The starting design is a 73-residue minibinder of four helices, modelled against a DUF192 domain-containing protein from Thermanaerosceptrum fracticalcis. Every structure here is predicted, and every binding outcome is inferred from those structures rather than measured.

Target sequence, possibly one domain of the protein: MNLEIVIAKEGQVIGNRIRLAVTFWQRLKGLLGTKSLAEGQGLLLRPCSQVHTWLMGYTIDVVFLDEYNRIVGLEQNMKAGQVSPKYHKSWQVLELPSGSVEKYNLRRGDFLEILYSS

Starting binder: SDEELHAEFGGLLSGSPEEQRRQAEAAAREMARLIAAQYPDDSVEELIRKVRRQMPPFPALVALIEEALREMQ

Modelled complex:
Amino acid sequence: MNLEIVIAKEGQVIGNRIRLAVTFWQRLKGLLGTKSLAEGQGLLLRPCSQVHTWLMGYTIDVVFLDEYNRIVGLEQNMKAGQVSPKYHKSWQVLELPSGSVEKYNLRRGDFLEILYSS
Amino acid sequence: SDEELHAEFGGLLSGSPEEQRRQAEAAAREMARLIAAQYPDDSVEELIRKVRRQMPPFPALVALIEEALREMQ
Repeated sequence: MNLEIVIAKEGQVIGNRIRLAVTFWQRLKGLLGTKSLAEGQGLLLRPCSQVHTWLMGYTIDVVFLDEYNRIVGLEQNMKAGQVSPKYHKSWQVLELPSGSVEKYNLRRGDFLEILYSS
Repeated sequence: SDEELHAEFGGLLSGSPEEQRRQAEAAAREMARLIAAQYPDDSVEELIRKVRRQMPPFPALVALIEEALREMQ
């Protein structure tokens, strides 16, 4: 099932074409094979507390969320070939275009809204 | 081998060891295709070096990806 997810902060949409990765293979594959993330695109990995950028050709912003959709960690401009810190309180991870954290003023402690389109 | 893949992924994948091997082989072929498309100017040997250097600590899966890349030559 290819759900497209909308993610917002206090009513402001920060991504409207977010894909969901829930199986081991989906999470391991991550963004491999994409040339970039356009505005509004992203990947939500669940469950997840640590991510990699293996074999990627571009940078991303990474947002670590707990089970209540609260931001518990942020990694801006992760470059190719890196592994993030492990955020033990993270239940899910949101990968966004580089610059999204600054653009939408995402801060640790903020709550995000996760909305499924139908 | 099926035993090596099962030891590596048995708690993370469903199915028998044979089913898990089929899943891993399919995933490896897909990943090899995506890697080659991402770096169209790289030779197969350059791609293999990237996989060995950057891939996760799943040696059985890495071996399958390398085999798939060589088959694409």

The binder sits across a helix and two loops of the target. On the helix, target Phe24 and Trp25 are surrounded by binder Phe9, Leu12, Leu13, Ala24, Ala27, Phe58 and Leu61. Binder Gln23 hydrogen-bonds to that tryptophan, and Glu30 forms a salt bridge with target Lys29. Binder Met31, Leu34 and Ile35 cover target Leu32 in the first loop, while binder Tyr39, Lys50, Gln54, Met55 and Pro57 gather around target Trp54 and Leu55 in the second. Below, residues belong to the binder unless marked as the target's, and the parent is the best design so far.

## Variant 1: position 27

Ala27Asn puts an amide on helix 2, where alanine touches target Trp25. The result is a predicted gain, and this variant becomes the parent. Asn27 keeps the tryptophan contact and hydrogen-bonds to target Lys29, probably because its carbonyl offers the lysine an acceptor that a methyl group cannot.

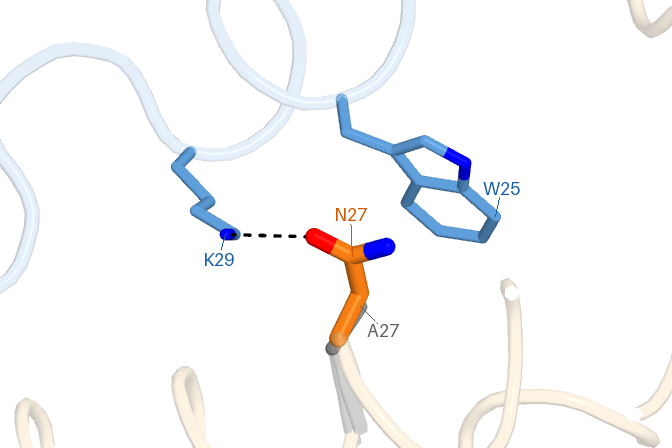
Ala27Asn beside target Trp25 and Lys29, with the old side chain gray, the new one orange and target residues blue. Each close-up shows one of several predicted models, with close polar atoms joined by dashes; the text follows the consensus of the predictions, so the two can differ.

## Variant 2: positions 38 and 61

Gln38Met replaces an amide bonded to the backbone of target Gly33 and Thr34, and Leu61Tyr enlarges a contact with target Trp25. Predicted affinity falls, so neither is kept. Met38 rests against the loop without those bonds, Tyr61 also reaches target Leu28, and Asn27 loses target Lys29. The lost polar contacts may outweigh the added packing.

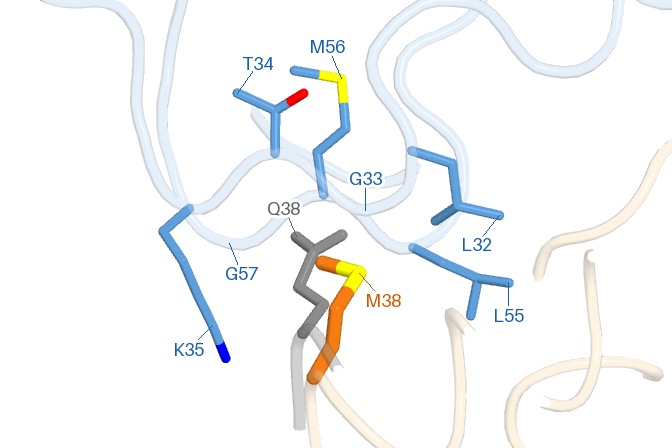
Gln38Met near target Leu32 to Lys35 and Leu55 to Gly57.

## Variant 3: positions 27 and 38

Asn27Arg changes the partner of target Lys29, while Gln38Phe changes the residue bonded to the backbone of target Gly33 and Thr34. The variant ranks far lower, and the model cannot place it reliably. Arginine may repel the lysine, and a phenyl ring cannot replace the amide's hydrogen bonds. Either could be responsible.

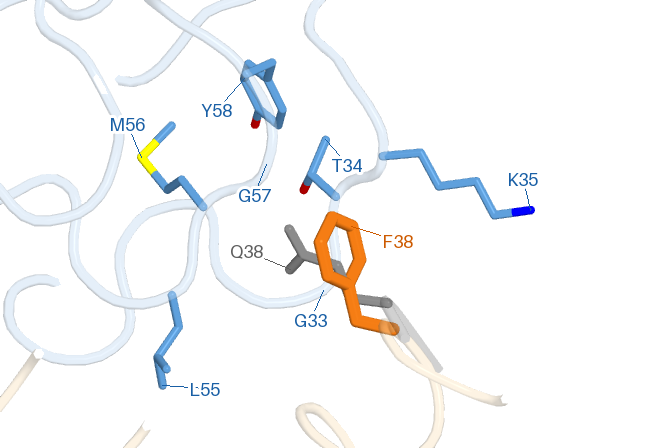
Gln38Phe near target Gly33 to Lys35 and Leu55 to Tyr58.

## Variant 4: positions 12 and 27

Leu12Ile reshapes a contact with target Phe24, and Asn27Asp puts a charge beside target Trp25 and Lys29. A large predicted loss follows, with no dependable structure. Although aspartate might seem a natural partner for lysine, partly burying its charge could be costly. So could a beta-branched residue in helix 1.

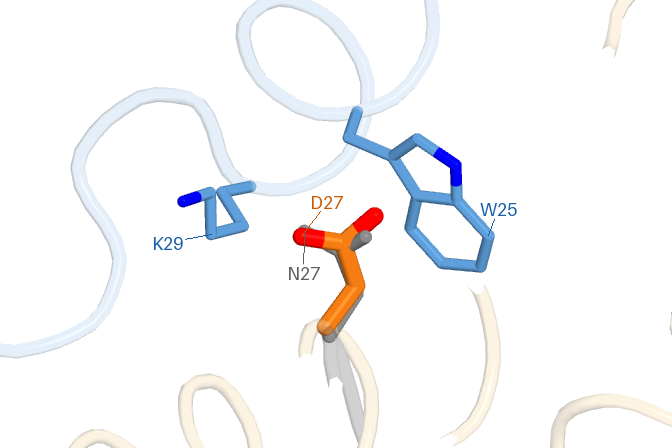
Asn27Asp with target Trp25 and Lys29.

## Variant 5: position 23

Gln23Glu turns the amide that hydrogen-bonds to target Trp25 into an acid. Predicted affinity is about level, and the parent stays. Glu23 makes the same contacts, plausibly because either side chain can accept a bond from the indole NH.

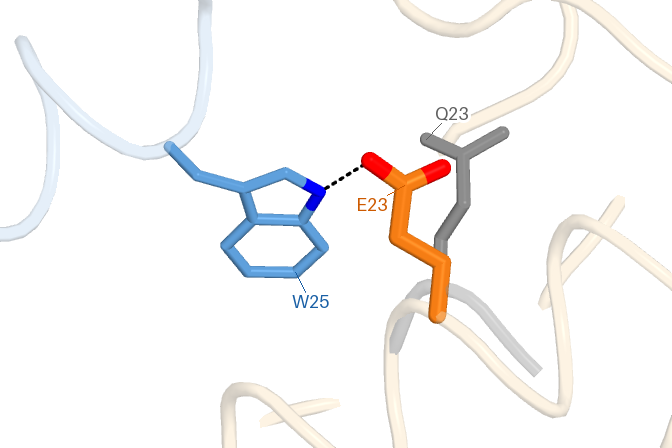
Gln23Glu next to target Trp25.

## Variant 6: positions 40, 51, 54 and 58

Pro40Gln, Val51Trp, Gln54Val and Phe58Leu come together. Pro40 has no regular target partner, Val51 touches target Leu55, Gln54 hydrogen-bonds to target Trp54 and Leu55, and Phe58 spans target Phe24, Leu28 and Trp54. By the model, this variant is far less likely to bind. Its placement is uncertain, but crowding at 51, the missing amide at 54 and the missing ring at 58 are all possible causes.

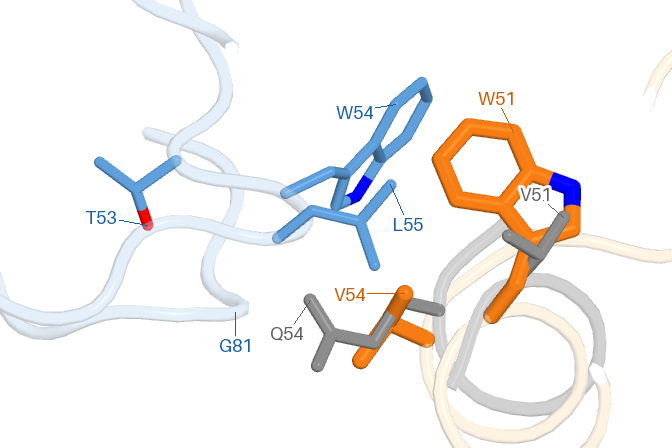
Gln54Val and Val51Trp laid onto the parent's pose, with target Thr53, Trp54, Leu55 and Gly81.

## Variant 7: positions 23, 30, 31 and 39

Gln23Ala and Glu30Asp alter the polar partners of target Trp25 and Lys29. Met31Ile changes a contact with target Lys29 and Leu32, and Tyr39Asp replaces a ring that touches target Leu55 and bonds to its backbone. Predicted affinity falls steeply, and no trustworthy complex emerges. The shorter side chains may fail to reach their partners, though their effects cannot be separated.

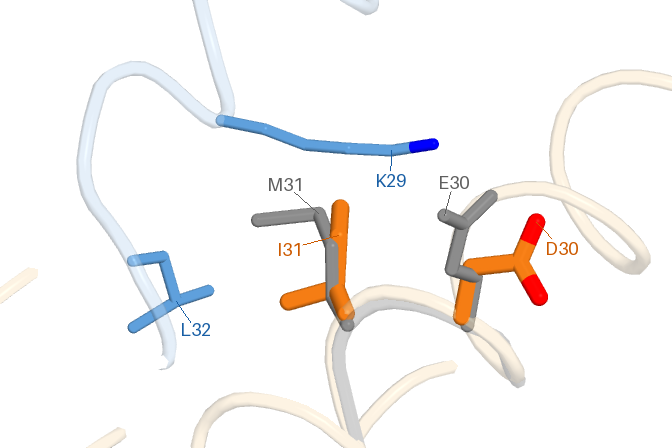
Met31Ile and Glu30Asp laid onto the parent's pose, with target Lys29 and Leu32.

## Variant 8: positions 9, 12, 23 and 54

Phe9Leu, Leu12Tyr and Gln23Glu change residues around target Phe24 and Trp25, while Gln54Glu changes the one bonded to target Trp54 and Leu55. This is a better predicted binder, and all four mutations carry forward. The new residues keep essentially the same partners, so the contacts do not explain the gain. Gln23Glu was neutral alone, which points to the other mutations or to the combination.

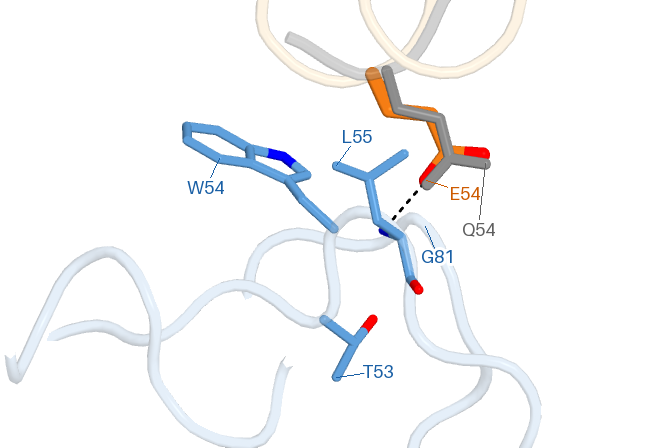
Gln54Glu with target Thr53, Trp54, Leu55 and Gly81.

## Variant 9: positions 11, 33, 35 and 37

Gly11Arg and Arg33Glu affect residues with no consistent target contact. Ile35Val trims a side chain touching target Leu32 and Leu55, and Ala37Gly removes a methyl that grazes target Lys35. The variant ranks higher and becomes the parent. Val35 keeps only target Leu32, and the other three make no stable contact, leaving the reason unclear.

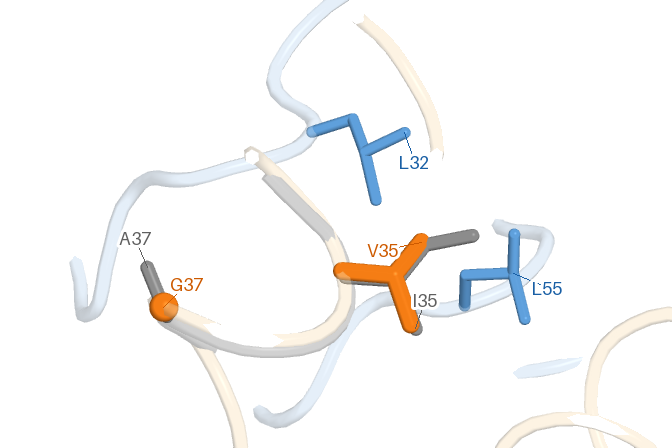
Ile35Val and Ala37Gly with target Leu32 and Leu55.

## Variant 10: position 20

Gln20Ile puts a hydrophobic residue at a helix 2 site that does not engage the target. The ranking hardly moves, so the parent is retained. Ile20 also stays off the interface, although Leu13 picks up target Phe24.

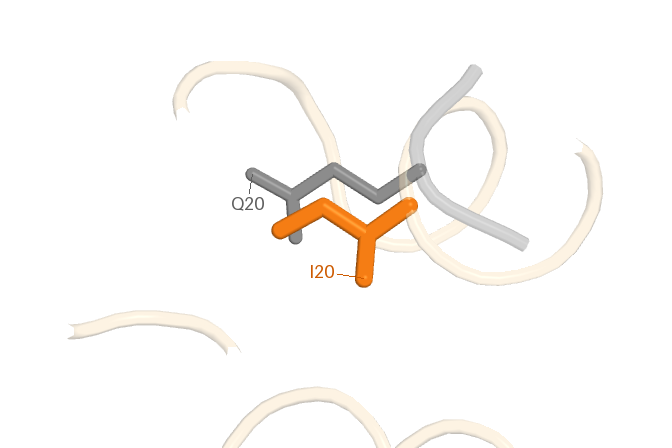
Gln20Ile, with no target residue near enough to draw.

## Variant 11: position 42

Asp42Leu removes a charge from a loop position with no lasting target contact. Predicted binding is essentially unchanged, and the parent stands. Leu42 finds no partner either. Elsewhere, Lys50 gains target Leu55, while Gln38, Tyr39 and Glu54 give up some contact with the same target loop.

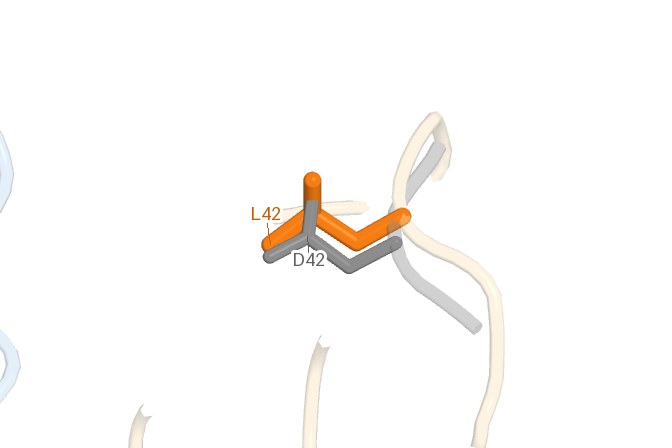
Asp42Leu, with no target residue within drawing range.

## Variant 12: positions 13, 23, 24 and 30

Leu13Met, Glu23Gln and Ala24Arg all change neighbours of target Trp25, and Glu30Ser replaces the salt-bridge partner of target Lys29. The outcome is a predicted loss. The binder sits differently, with Ser30 against target Trp54 and Gln23 bonded to the backbone of target Gly81. Earlier parents carried Gln23, so a bulky Arg24 or the missing salt bridge seems a likelier cause.

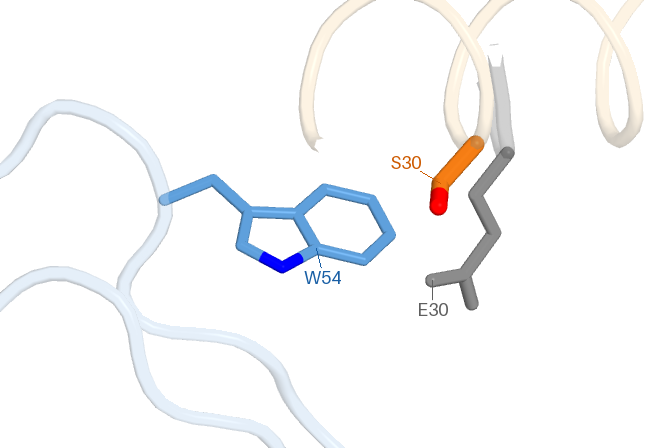
Glu30Ser beside target Trp54, with the parent laid onto the new pose.

## Variant 13: positions 12, 39, 54 and 55

Tyr12Leu restores the starting residue beside target Phe24, and Glu54Gln does so beside target Trp54 and Leu55. Tyr39Phe changes a residue bonded to the backbone of target Leu55 to Gly57, and Met55Phe one touching target Leu28 and Leu55. This is a much poorer predicted binder. Packing largely survives, but hydrogen bonds disappear at 38, 39 and 54. The missing Tyr39 hydroxyl is a natural suspect, although Phe55 could also displace its neighbours.

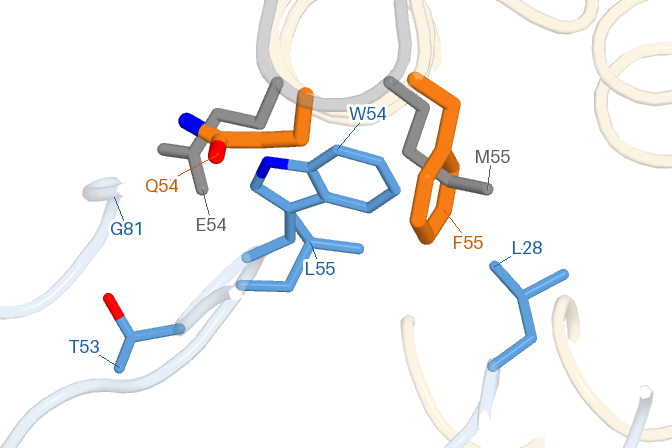
Glu54Gln and Met55Phe with target Leu28, Thr53, Trp54, Leu55 and Gly81.

## Variant 14: positions 20 and 42

Gln20Ile and Asp42Leu are now paired, at two sites outside the interface. Predicted affinity rises, and both enter the parent. Neither new side chain engages the target, but Leu13 gains target Phe24 and Lys50 gains target Leu55. Each of those contacts also appeared in a neutral single variant, so they are an incomplete explanation. Small indirect effects may be adding up.

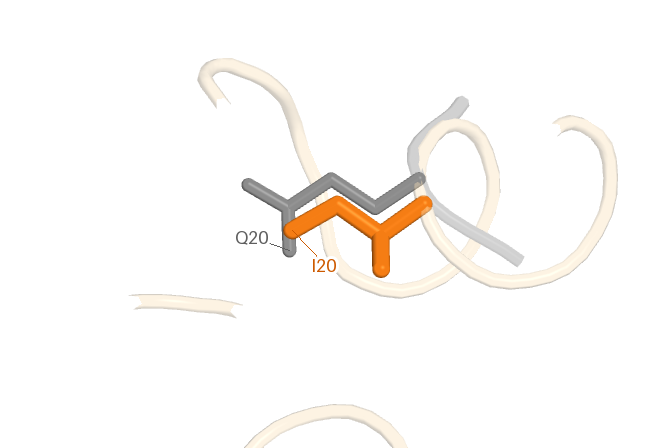
The Gln20Ile site, with no target residue close enough to show.

## Variant 15: positions 13 and 61

Leu13Phe enlarges a residue touching target Phe24 and Trp25, and Leu61Ile moves a branch point beside target Trp25. The predicted loss is large. Both keep their partners, Ile61 adds target Phe24 and Leu28, and Gln38 loses its bond to target Leu55. These changes hardly explain so large a drop, though side-chain shape may matter closely here.

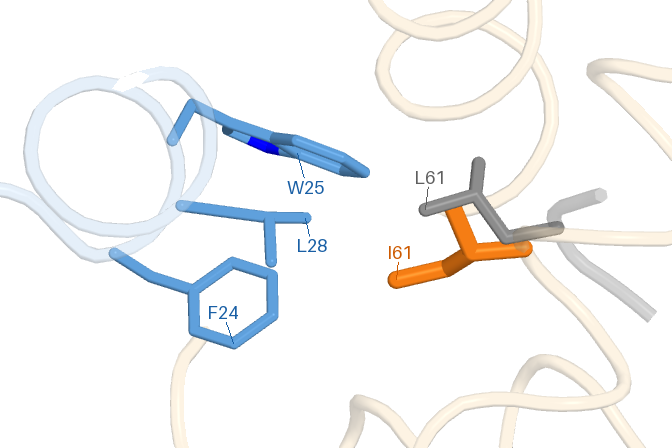
Leu61Ile with target Phe24, Trp25 and Leu28.

## Variant 16: positions 31, 54, 56 and 57

Met31Ser shrinks a residue lying against target Leu28, Lys29 and Leu32, and Glu54Thr shortens the one bonded to target Trp54 and Leu55. Pro56Phe and Pro57Asp replace two loop prolines, of which only Pro57 consistently meets the target, at Trp54. The variant ranks far below the parent. Ser31 makes only glancing contact, Thr54 loses the hydrogen bonds, and Phe56 and Asp57 have no regular partner. Lost packing, lost bonds and a looser loop could all contribute.

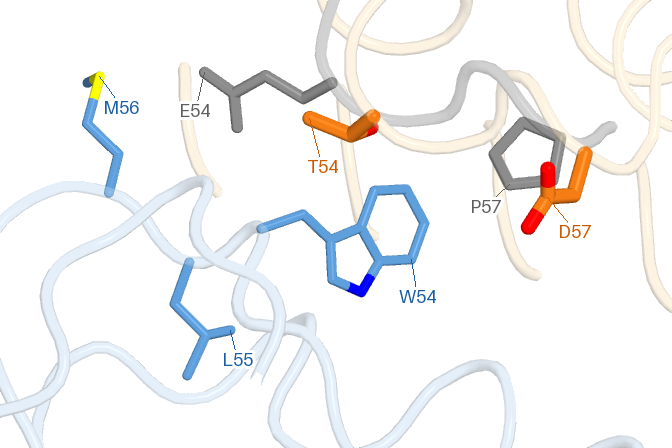
Glu54Thr and Pro57Asp with target Trp54, Leu55 and Met56.

## Variant 17: positions 23, 34, 38 and 54

Glu23Ile replaces the hydrogen-bond partner of target Trp25, and Leu34Gln a contact with target Leu32 and Gly33. Gln38Glu and Glu54His change residues bonded to the backbone of the target's loops. The model finds binding much less likely and settles on no clear arrangement. One possible factor is that glutamate, unlike glutamine, cannot donate a side-chain hydrogen bond to a backbone carbonyl.

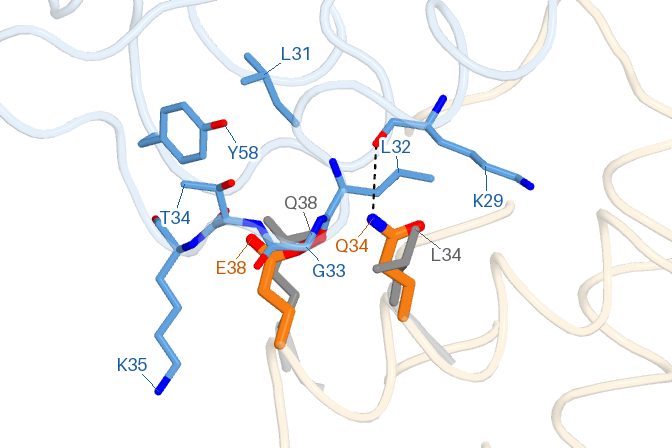
Gln38Glu and Leu34Gln with target Lys29, Leu31 to Lys35 and Tyr58.

## Variant 18: positions 34, 38, 40 and 55

Leu34Ile alters a contact with target Leu32 and Gly33, and Gln38Leu replaces the amide bridging both target loops. Pro40Leu changes a residue grazing target Lys35, and Met55Phe one touching target Trp54 and Leu55. Predicted affinity falls sharply. Leu38 only brushes the loops, Ile34 loses target Gly33, and Tyr39 no longer rests on target Leu55, although Phe55 adds target Leu28. Losing the amide plausibly matters, but Phe55 also features in an earlier large loss.

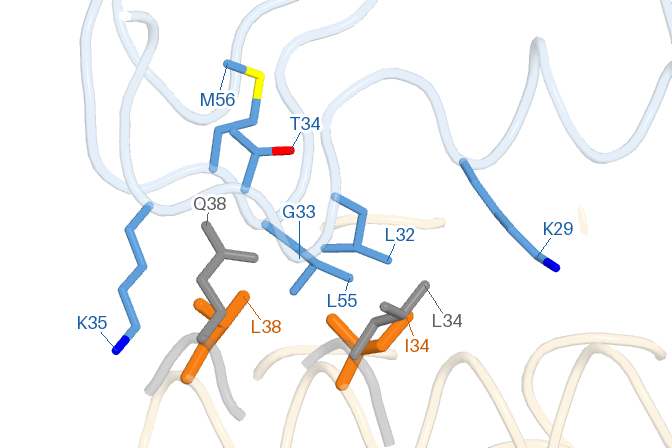
Gln38Leu and Leu34Ile with target Lys29, Leu32 to Lys35, Leu55 and Met56.

## Variant 19: positions 9 and 51

Leu9Thr puts a small polar residue where leucine meets target Phe24 and Trp25, and Val51Phe enlarges one that just reaches target Leu55. Together they bring a large predicted loss, and the parent stays. Thr9 loses target Trp25. Phe51 now lies against target Leu55, but Tyr39, Glu54 and Met55 lose contacts with that loop, suggesting that the ring crowds them.

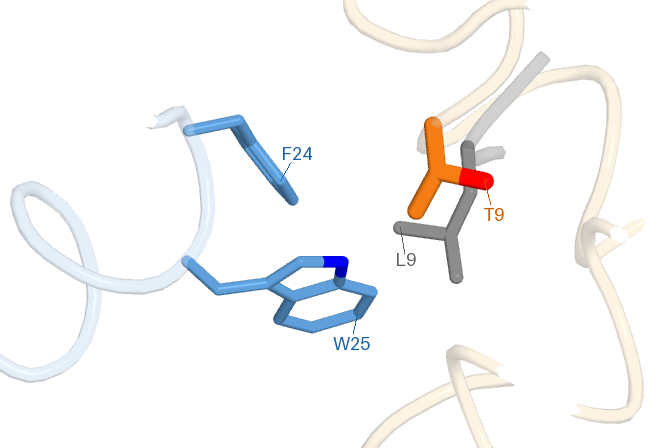
Leu9Thr with target Phe24 and Trp25.

## The resulting design

The best design is variant 14, which ranks far higher than the start and has a confidently predicted interface. It carries Phe9Leu, Gly11Arg, Leu12Tyr, Gln20Ile, Gln23Glu, Ala27Asn, Arg33Glu, Ile35Val, Ala37Gly, Asp42Leu and Gln54Glu.

Final binder: SDEELHAELGRYLSGSPEEIRREAEANAREMAELVAGQYPDLSVEELIRKVRREMPPFPALVALIEEALREMQ

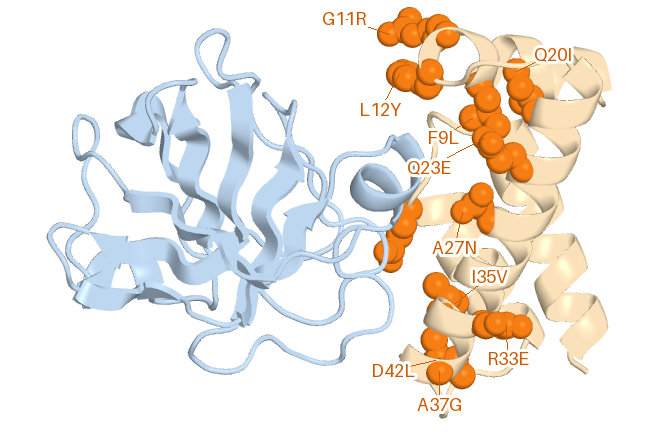
The whole final complex, with the target pale blue, the binder pale orange and side chains that differ from the start as orange spheres.

## What this target wants

Around target Phe24 and Trp25, the predictions favor a close-fitting hydrophobic lining: leucines at 9, 13 and 61, a small Ala24, and rings at 12 and 58. Either glutamine or glutamate at 23 supplies the hydrogen bond to the tryptophan. At target Lys29 they favor a neutral Asn27 alongside the Glu30 salt bridge, and Ala27Asn is the only mutation shown to give a predicted gain alone.

Along the loops, they favor Met31, Leu34 and Val35 over target Leu32, with Met55 and Pro57 beside target Trp54. Gln38, Tyr39 and glutamate or glutamine at 54 provide polar groups long enough to reach the target's backbone. Sites outside the interface also deserve attention, since Ile20 and Leu42 improve predicted binding together while neither does alone.

The predictions disfavor replacing the amide at 38 or the tyrosine at 39, charging 27, shortening 30, 31 or 54, and adding aromatic bulk at 13, 51, 55 or 61. Each of these cautions comes from variants with several mutations, so none is established individually.